Nanobody designs against a Klebsiella FimD/PapC C-terminal domain-containing protein

Target sequence: MKISYQARQGYPLLITVTGAAHPLPFGTEVHDASGRTVGYVGQGGQIYARVEQVRGVLTVRAGEQSCRLAYVLSNGQAETLEQLSLRCE

Starting nanobody, numbered sequentially along its chain: QVQLVESGGGLVQAGASLRLSCAASGSIDSYPTKMLGWYRQAPGKQRELVAAIFAIINKANYADSVKGRFTISRDRAKNMVYLQMNSLKPEDTAVYYCNFWGFGGSGNEHSWGQGTQVTVSS

Here is the predicted structure of the unmutated complex.
């Protein structure tokens, strides 16, 4: 059985977050606009995620703090890491 | 469903080394994005992330308290994840859990192992 015929392409992201009132906690989930978990907050408050759209919004919730991160991929090359600096809304 | 089984825990003296193993079974390859990692929980404390691999870029992350002492690694052919723990301290005493997050494609899955006890005596 082969599942690779229908695999969706994706865009792995490494996101440096600016403008957050408090450092985002290590291990916090990152959600896309539909509420699916697409990544997490890693070491140093950077976000590791994988998205399937070249633009969108990611949300991180840590206690009462909520951080919205709007992104537009500059390269848009599937399965190639994009490094972004995004401002916490 | 992904199933995770940890092994390799035990009682050791401060300064010693241990290697934890996590055997993963099931369809981890059906997730284009996946993270494999280790959490730990000490008595009276919250569970904390120790180390994780973001598998598509093979990037390892470590909690500050273990940097330079612990190394996470993966054997893809055997579906194994390892945590090499060197220079162990009494503060490393905890139950260690293997953890899997699979994202995208066919959905999301978040799985835990049953845990393995590590006790470090002074």
């Amino acid at each position: 059985m082969k599942i690779s015929y229908q695999a969706r392409q994706g865009y792995p992201l490494l996101i440096t977050v600016t403008g957050a009132a408090h450092p985002l906690p290590f291990g916090t989930e990152v959600h896309d606009a539909s509420g699916r978990t697409v990544g997490y907050v890693g070491q140093g408050g950077q976000i590791y995620a994988r998205v399937e759209q070249v633009r969108g919004v990611l949300t991180v919730r840590a206690g009462e703090q909520s951080c919205r991160l709007a992104y537009v991929l500059s390269n848009g090359q599937a399965e190639t890491l994009e490094q972004l600096s995004l401002r916490c809304e | 469903q992904v199933q995770l089984v940890e092994s390799g825990g035990g009682l050791v003296q401060a300064g010693a080394s241990l290697r934890l193993s996590c055997a993963a079974s099931g369809s981890i390859d059906s997730y284009p994005t996946k993270m494999l990692g280790w959490y730990r929980q000490a008595p009276g404390k919250q569970r904390e992330l120790v180390a994780a691999i973001f598998a598509i870029i093979n990037k390892a992350n470590y909690a500050d308290s273990v940097k330079g002492r612990f190394t996470i690694s993966r054997d893809r052919a055997k579906n194994m994840v390892y945590l090499q723990m060197n220079s162990l301290k009494p503060e490393d005493t905890a139950v260690y859990y293997c953890n899997f997050w699979g994202f995208g494609g066919s959905g999301n899955e978040h799985s835990w192992g049953q845990g393995t006890q590590v006790t470090v005596s002074s």

All structures and binding effects described here are computed predictions rather than measurements.

1. The change F103->Y, in the binder's CDR3, was expected to help binding. F103 had packed against target T37 and V38. The tyrosine lay instead against target R8 and E52 and hydrogen-bonded to E52, while binder W101 picked up the contact with V38. A ring with a hydroxyl plausibly suited these charged loop residues better than phenylalanine could. The variant became the running best.

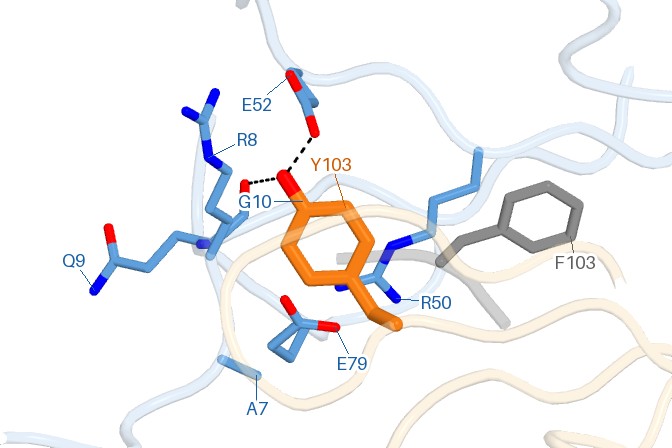
F103->Y near target R8, R50 and E52, with the old binder laid onto the new pose, the old side chain in gray, the new one in orange and target residues in blue. Here and below, any dashes link polar atoms that lie close in one sampled model; a bond that most other predictions lack is treated as absent in the text.

2. Made together in CDR2, I56->R and I57->T were expected to hurt badly. In the running best, I56 had rested on target P12 and I57 on target Y48. The variant could not be placed reliably on the target, so its contacts were unknown. Putting charged and polar side chains against a proline and an aromatic ring may have removed useful nonpolar packing, though neither change could be blamed alone. Both were dropped.

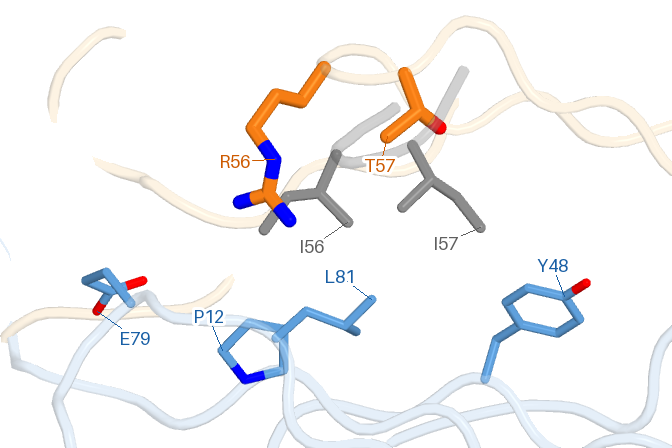
I56->R and I57->T near target P12, Y48 and L81, with the variant laid onto the earlier design's pose.

3. N108->S, in CDR3, was expected to make little difference. The asparagine had only grazed target R36, and the shorter serine kept no consistent contact, so there was apparently little to lose. The running best was unchanged.

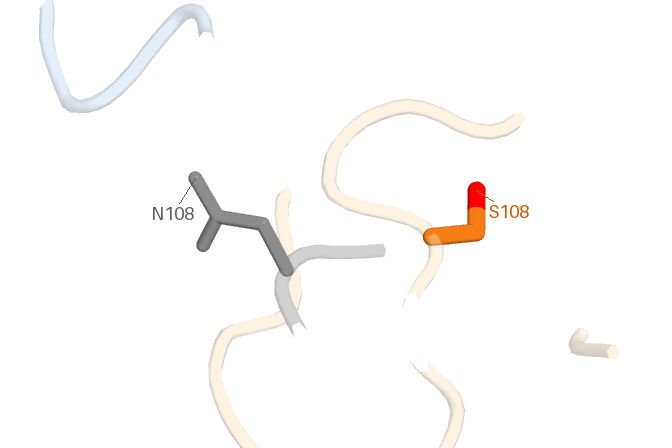
N108->S, with the old binder laid onto the new pose and no target residue near enough to draw.

4. The CDR2 change F54->I was expected to hurt. F54 had packed against target Y48, and with isoleucine the model found no convincing binding position. Both side chains are hydrophobic, which suggested that the reach or flat shape of the phenyl ring also mattered. F54 was kept.

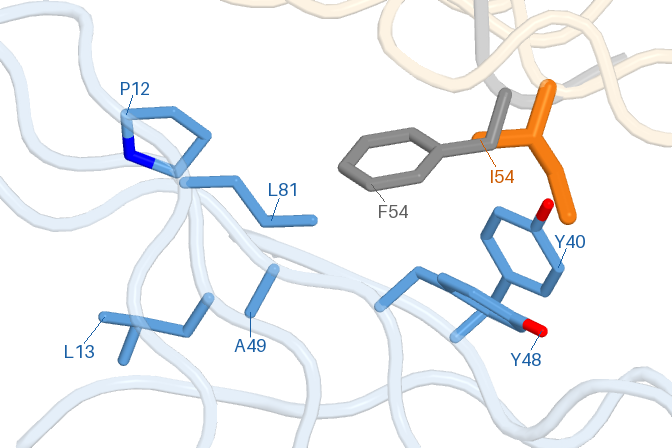
F54->I among target P12, Y40, Y48 and L81.

5. With Y103->L in CDR3, predicted binding stayed about level. The leucine gave up the tyrosine's packing on target R8 and E52 and its hydrogen bond to E52, and settled against target R50. The carbon stem of an arginine can support such packing, which may have compensated. The bond to E52 thus seemed dispensable at this stage, but the running best retained Y103.

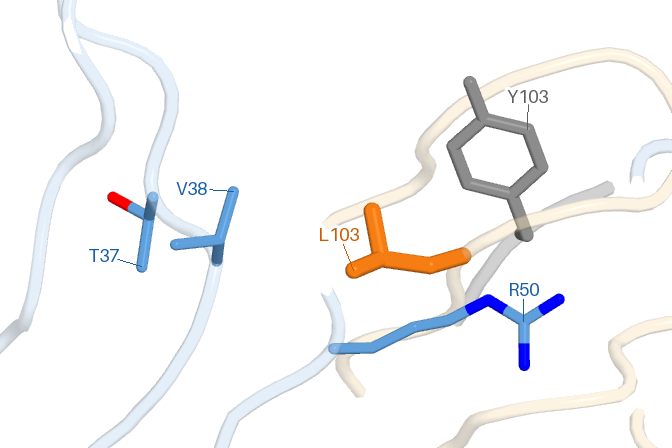
Y103->L near target T37, V38 and R50, with the old binder laid onto the new pose.

6. G107->S, also in CDR3, was expected neither to help nor to hurt. The glycine had brushed target R8, and the serine brushed target R36. One marginal contact replaced another, and the change was not carried forward.

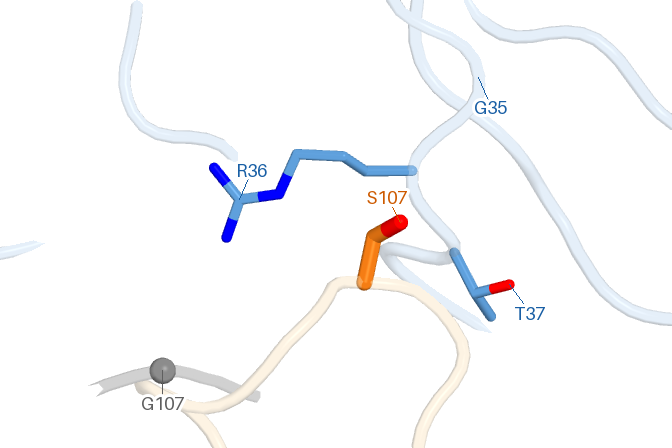
G107->S near target G35, R36 and T37, with the old binder laid onto the new pose.

7. F54->H was expected to hurt severely. The phenylalanine's packing on target Y48 gave way to a complex too uncertain to interpret. Histidine is flat and aromatic, but smaller and more polar. Taken with the isoleucine variant, this suggested that the CDR2 position needed a ring that was also nonpolar. F54 stayed.

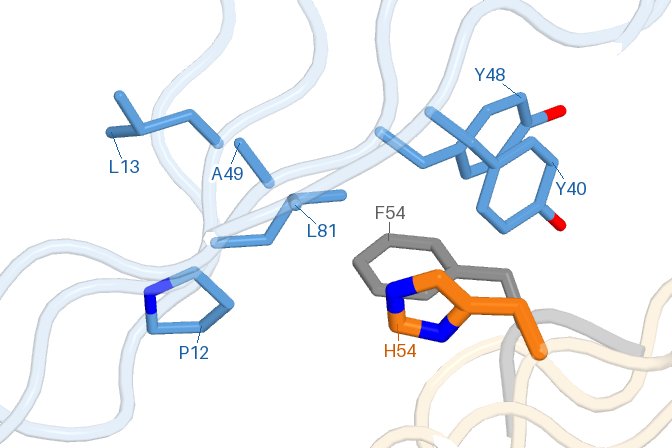
F54->H among target P12, Y40, Y48 and L81.

8. Reversing a CDR1 charge with K34->E was expected to help greatly. The lysine had made no lasting contact, whereas the glutamate packed against target R50 and formed a salt bridge with it. The binder shifted on the target, and its I56 gained packing on target Y48. Replacing a like charge near the arginine with an opposite one was the likeliest explanation, although the repositioning may have contributed. This variant became the running best.

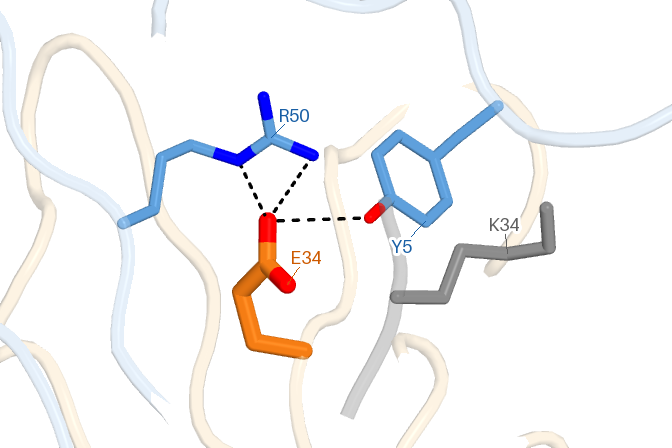
K34->E near target Y5 and R50.

9. P32->S in CDR1, combined with N108->S in CDR3, was expected to help. Neither proline nor serine at position 32 held a contact with the target. N108, which by now packed on target T37, became a serine that only skimmed T37 and V38. The gains appeared elsewhere: the backbone of binder G105 hydrogen-bonded to target R8, and binder H110 packed on T37 and bonded to its backbone. The changes may have let the loops settle more favorably. N108->S alone had been neutral, but before K34->E, so the credit could not be assigned to either change. Both entered the running best.

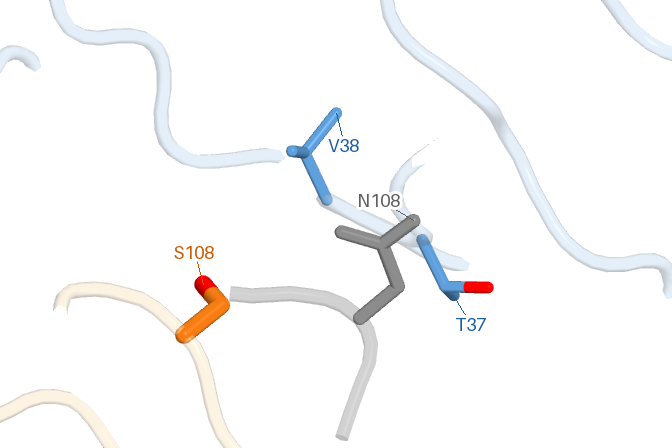
N108->S near target T37 and V38, with the old binder laid onto the new pose.

10. Enlarging a CDR2 side chain with I56->F was expected to hurt. I56 had packed on target P12, Y48 and L81; the phenylalanine kept those partners and also reached E79 and T80. Across the interface, however, binder Y103 lost its packing on target Q9 and its hydrogen bond to the Q9 backbone. The added bulk may have disturbed the fit more than the new contacts repaid. I56 was retained.

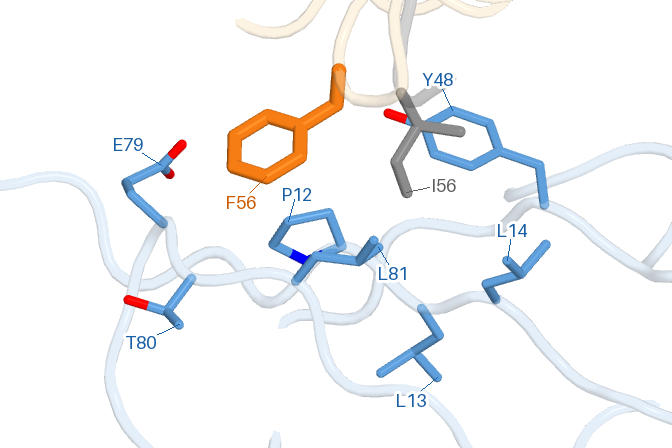
I56->F near target P12, Y48, E79, T80 and L81.

11. Y103->D was expected to hurt. In the running best, this CDR3 tyrosine packed on target R8, Q9, R50 and E52 and hydrogen-bonded to E52 and the Q9 backbone. The aspartate merely grazed target A7. The binder moved, losing the bond from its G105 to target R8 and the hold of its H110 on target T37. Despite the nearby arginines, aspartate was probably too short to pack as tyrosine or leucine had, and E52 may have repelled it. The change was discarded.

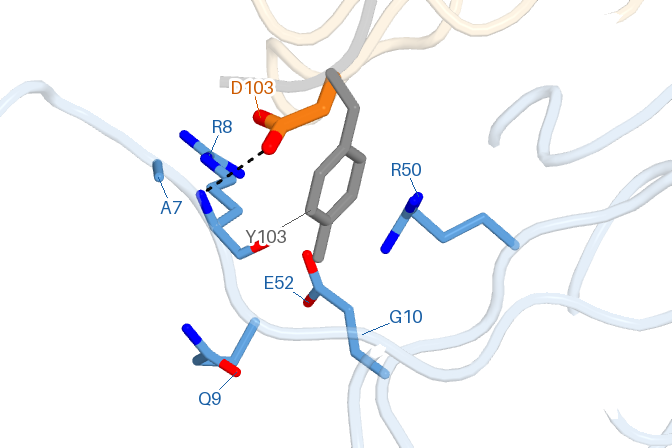
Y103->D near target A7, R8, Q9, R50 and E52.

12. Trimming CDR2 with I57->V was expected to leave binding much as it was. Valine packed on target Y48 just as isoleucine had, so the extra carbon appeared to add little. The running best kept I57.

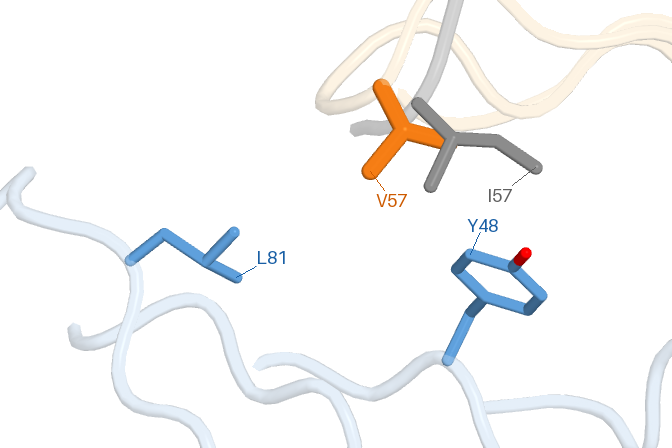
I57->V near target Y48 and L81.

13. The CDR3 change G104->E was expected to hurt. The glycine had lightly touched target R8, but the glutamate formed no stable contact, even with that arginine. Binder W101 and S108 gained contacts with target T37, while I56 lost target L81, W101 lost target A49, and Y103 lost its bond to the target Q9 backbone. Glycine permits backbone shapes that other residues resist, and the loop may have relied on that freedom. G104 stayed.

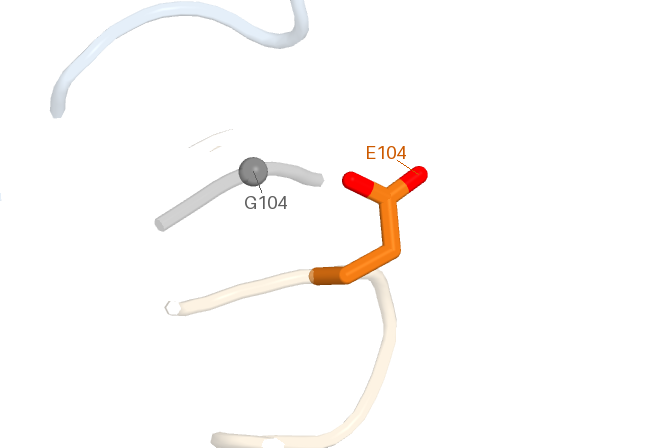
G104->E, with no target residue near enough to draw.

14. Pairing M35->Y in CDR1 with Y103->L in CDR3 was expected to hurt a great deal. Y35 packed on target Y40 as the methionine had, while L103 kept only target R50 of the tyrosine's partners and made no hydrogen bonds. The binder shifted, and its I56, W101 and G105 lost their contacts with target L81, A49 and R8, respectively. The earlier neutral result for Y103->L might point to crowding by Y35, but Y103 had since acquired more contacts, so either change could have been costly. Neither was kept.

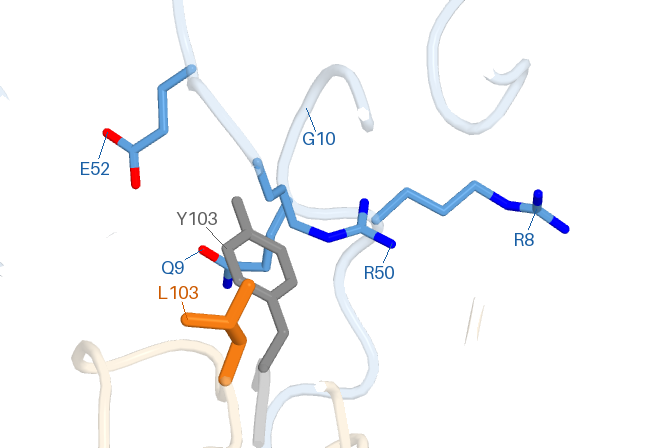
Y103->L near target R8, Q9, R50 and E52.

15. N61->H, in CDR2, was expected to hurt. The histidine preserved the asparagine's packing on target F26 and Q43 and its hydrogen bond to the Q43 backbone, and added packing and a hydrogen bond with target Y48. These contacts did not explain the decline. N61 remained in the running best.

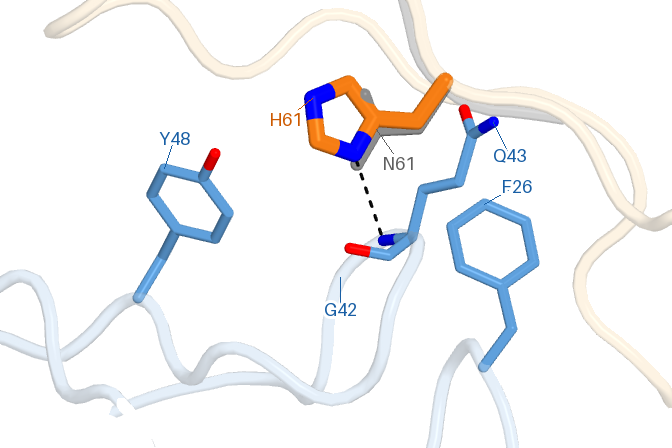
N61->H near target F26, Q43 and Y48.

16. Together, F54->Y in CDR2 and N99->D in CDR3 were expected to hurt heavily. F54 had packed on target Y40, G42 and Y48. The tyrosine kept only Y48 of these and hydrogen-bonded to the backbone of target L13 and A49. N99 had just touched target Y40, and the aspartate lost that contact. As the binder shifted, its W101 gained target T37 but lost A49, its I56 left target Y48, and its Y103 lost the bond to target Q9. The new hydroxyl may have pulled the ring out of place, but the added charge at 99 could also have been responsible. Both changes were dropped.

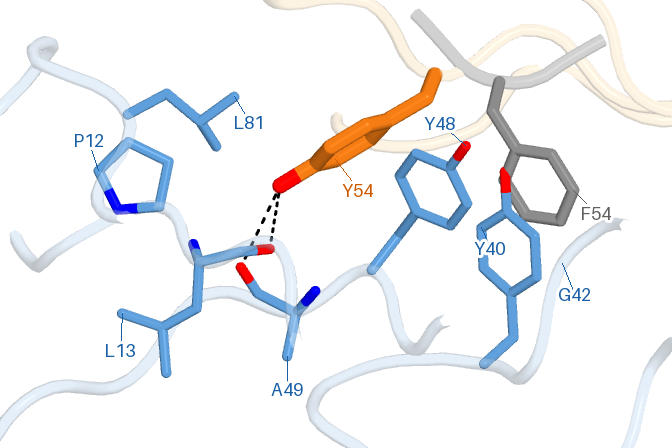
F54->Y near target L13, Y40, G42, Y48 and A49.

The best design overall was variant 9, carrying P32->S, K34->E, F103->Y and N108->S. It was predicted to bind far better than the starting nanobody, with moderate confidence in the modelled interface.

Final sequence: QVQLVESGGGLVQAGASLRLSCAASGSIDSYSTEMLGWYRQAPGKQRELVAAIFAIINKANYADSVKGRFTISRDRAKNMVYLQMNSLKPEDTAVYYCNFWGYGGSGSEHSWGQGTQVTVSS

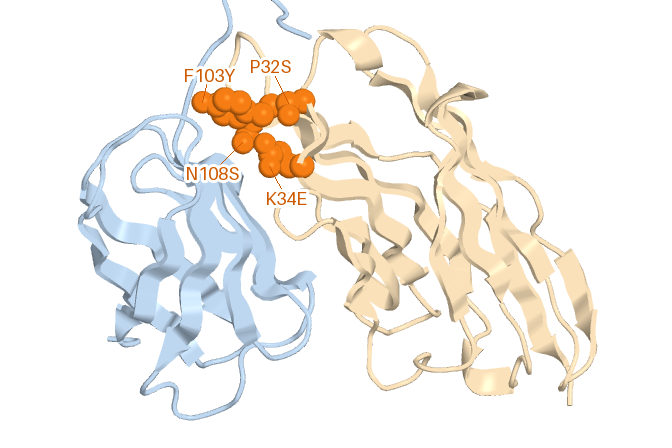
The final complex, with the target in pale blue, the binder in pale orange and side chains that differ from the start as orange spheres.

The predictions favored a binder with nonpolar packing around target Y48 and an acidic partner for target R50. Glutamate at binder position 34 supplied that partner and gave the largest predicted gain. The packing came from phenylalanine at 54, isoleucine at 56, and isoleucine or valine at 57. Position 103 favored a large side chain: tyrosine reached target R8, Q9, R50 and E52, though leucine matched it in an earlier design. Asparagine was preferred to histidine at 61, beside target F26 and Q43. Binder M35, W101 and H110 covered target Y40 and its neighbors, while framework residues Y39, L49, Y62 and A63 met target F26, G27 and Q43; none of these binder positions was varied alone.

The predictions argued against replacing binder F54, adding bulk at 56, making 56 and 57 polar together, or combining Y35 with L103. They also disfavored aspartate at 103 and glutamate at 104, so negative charge was expected to help only where it actually paired with the target. Extra contacts alone, as with F56 and H61, did not mean better predicted binding.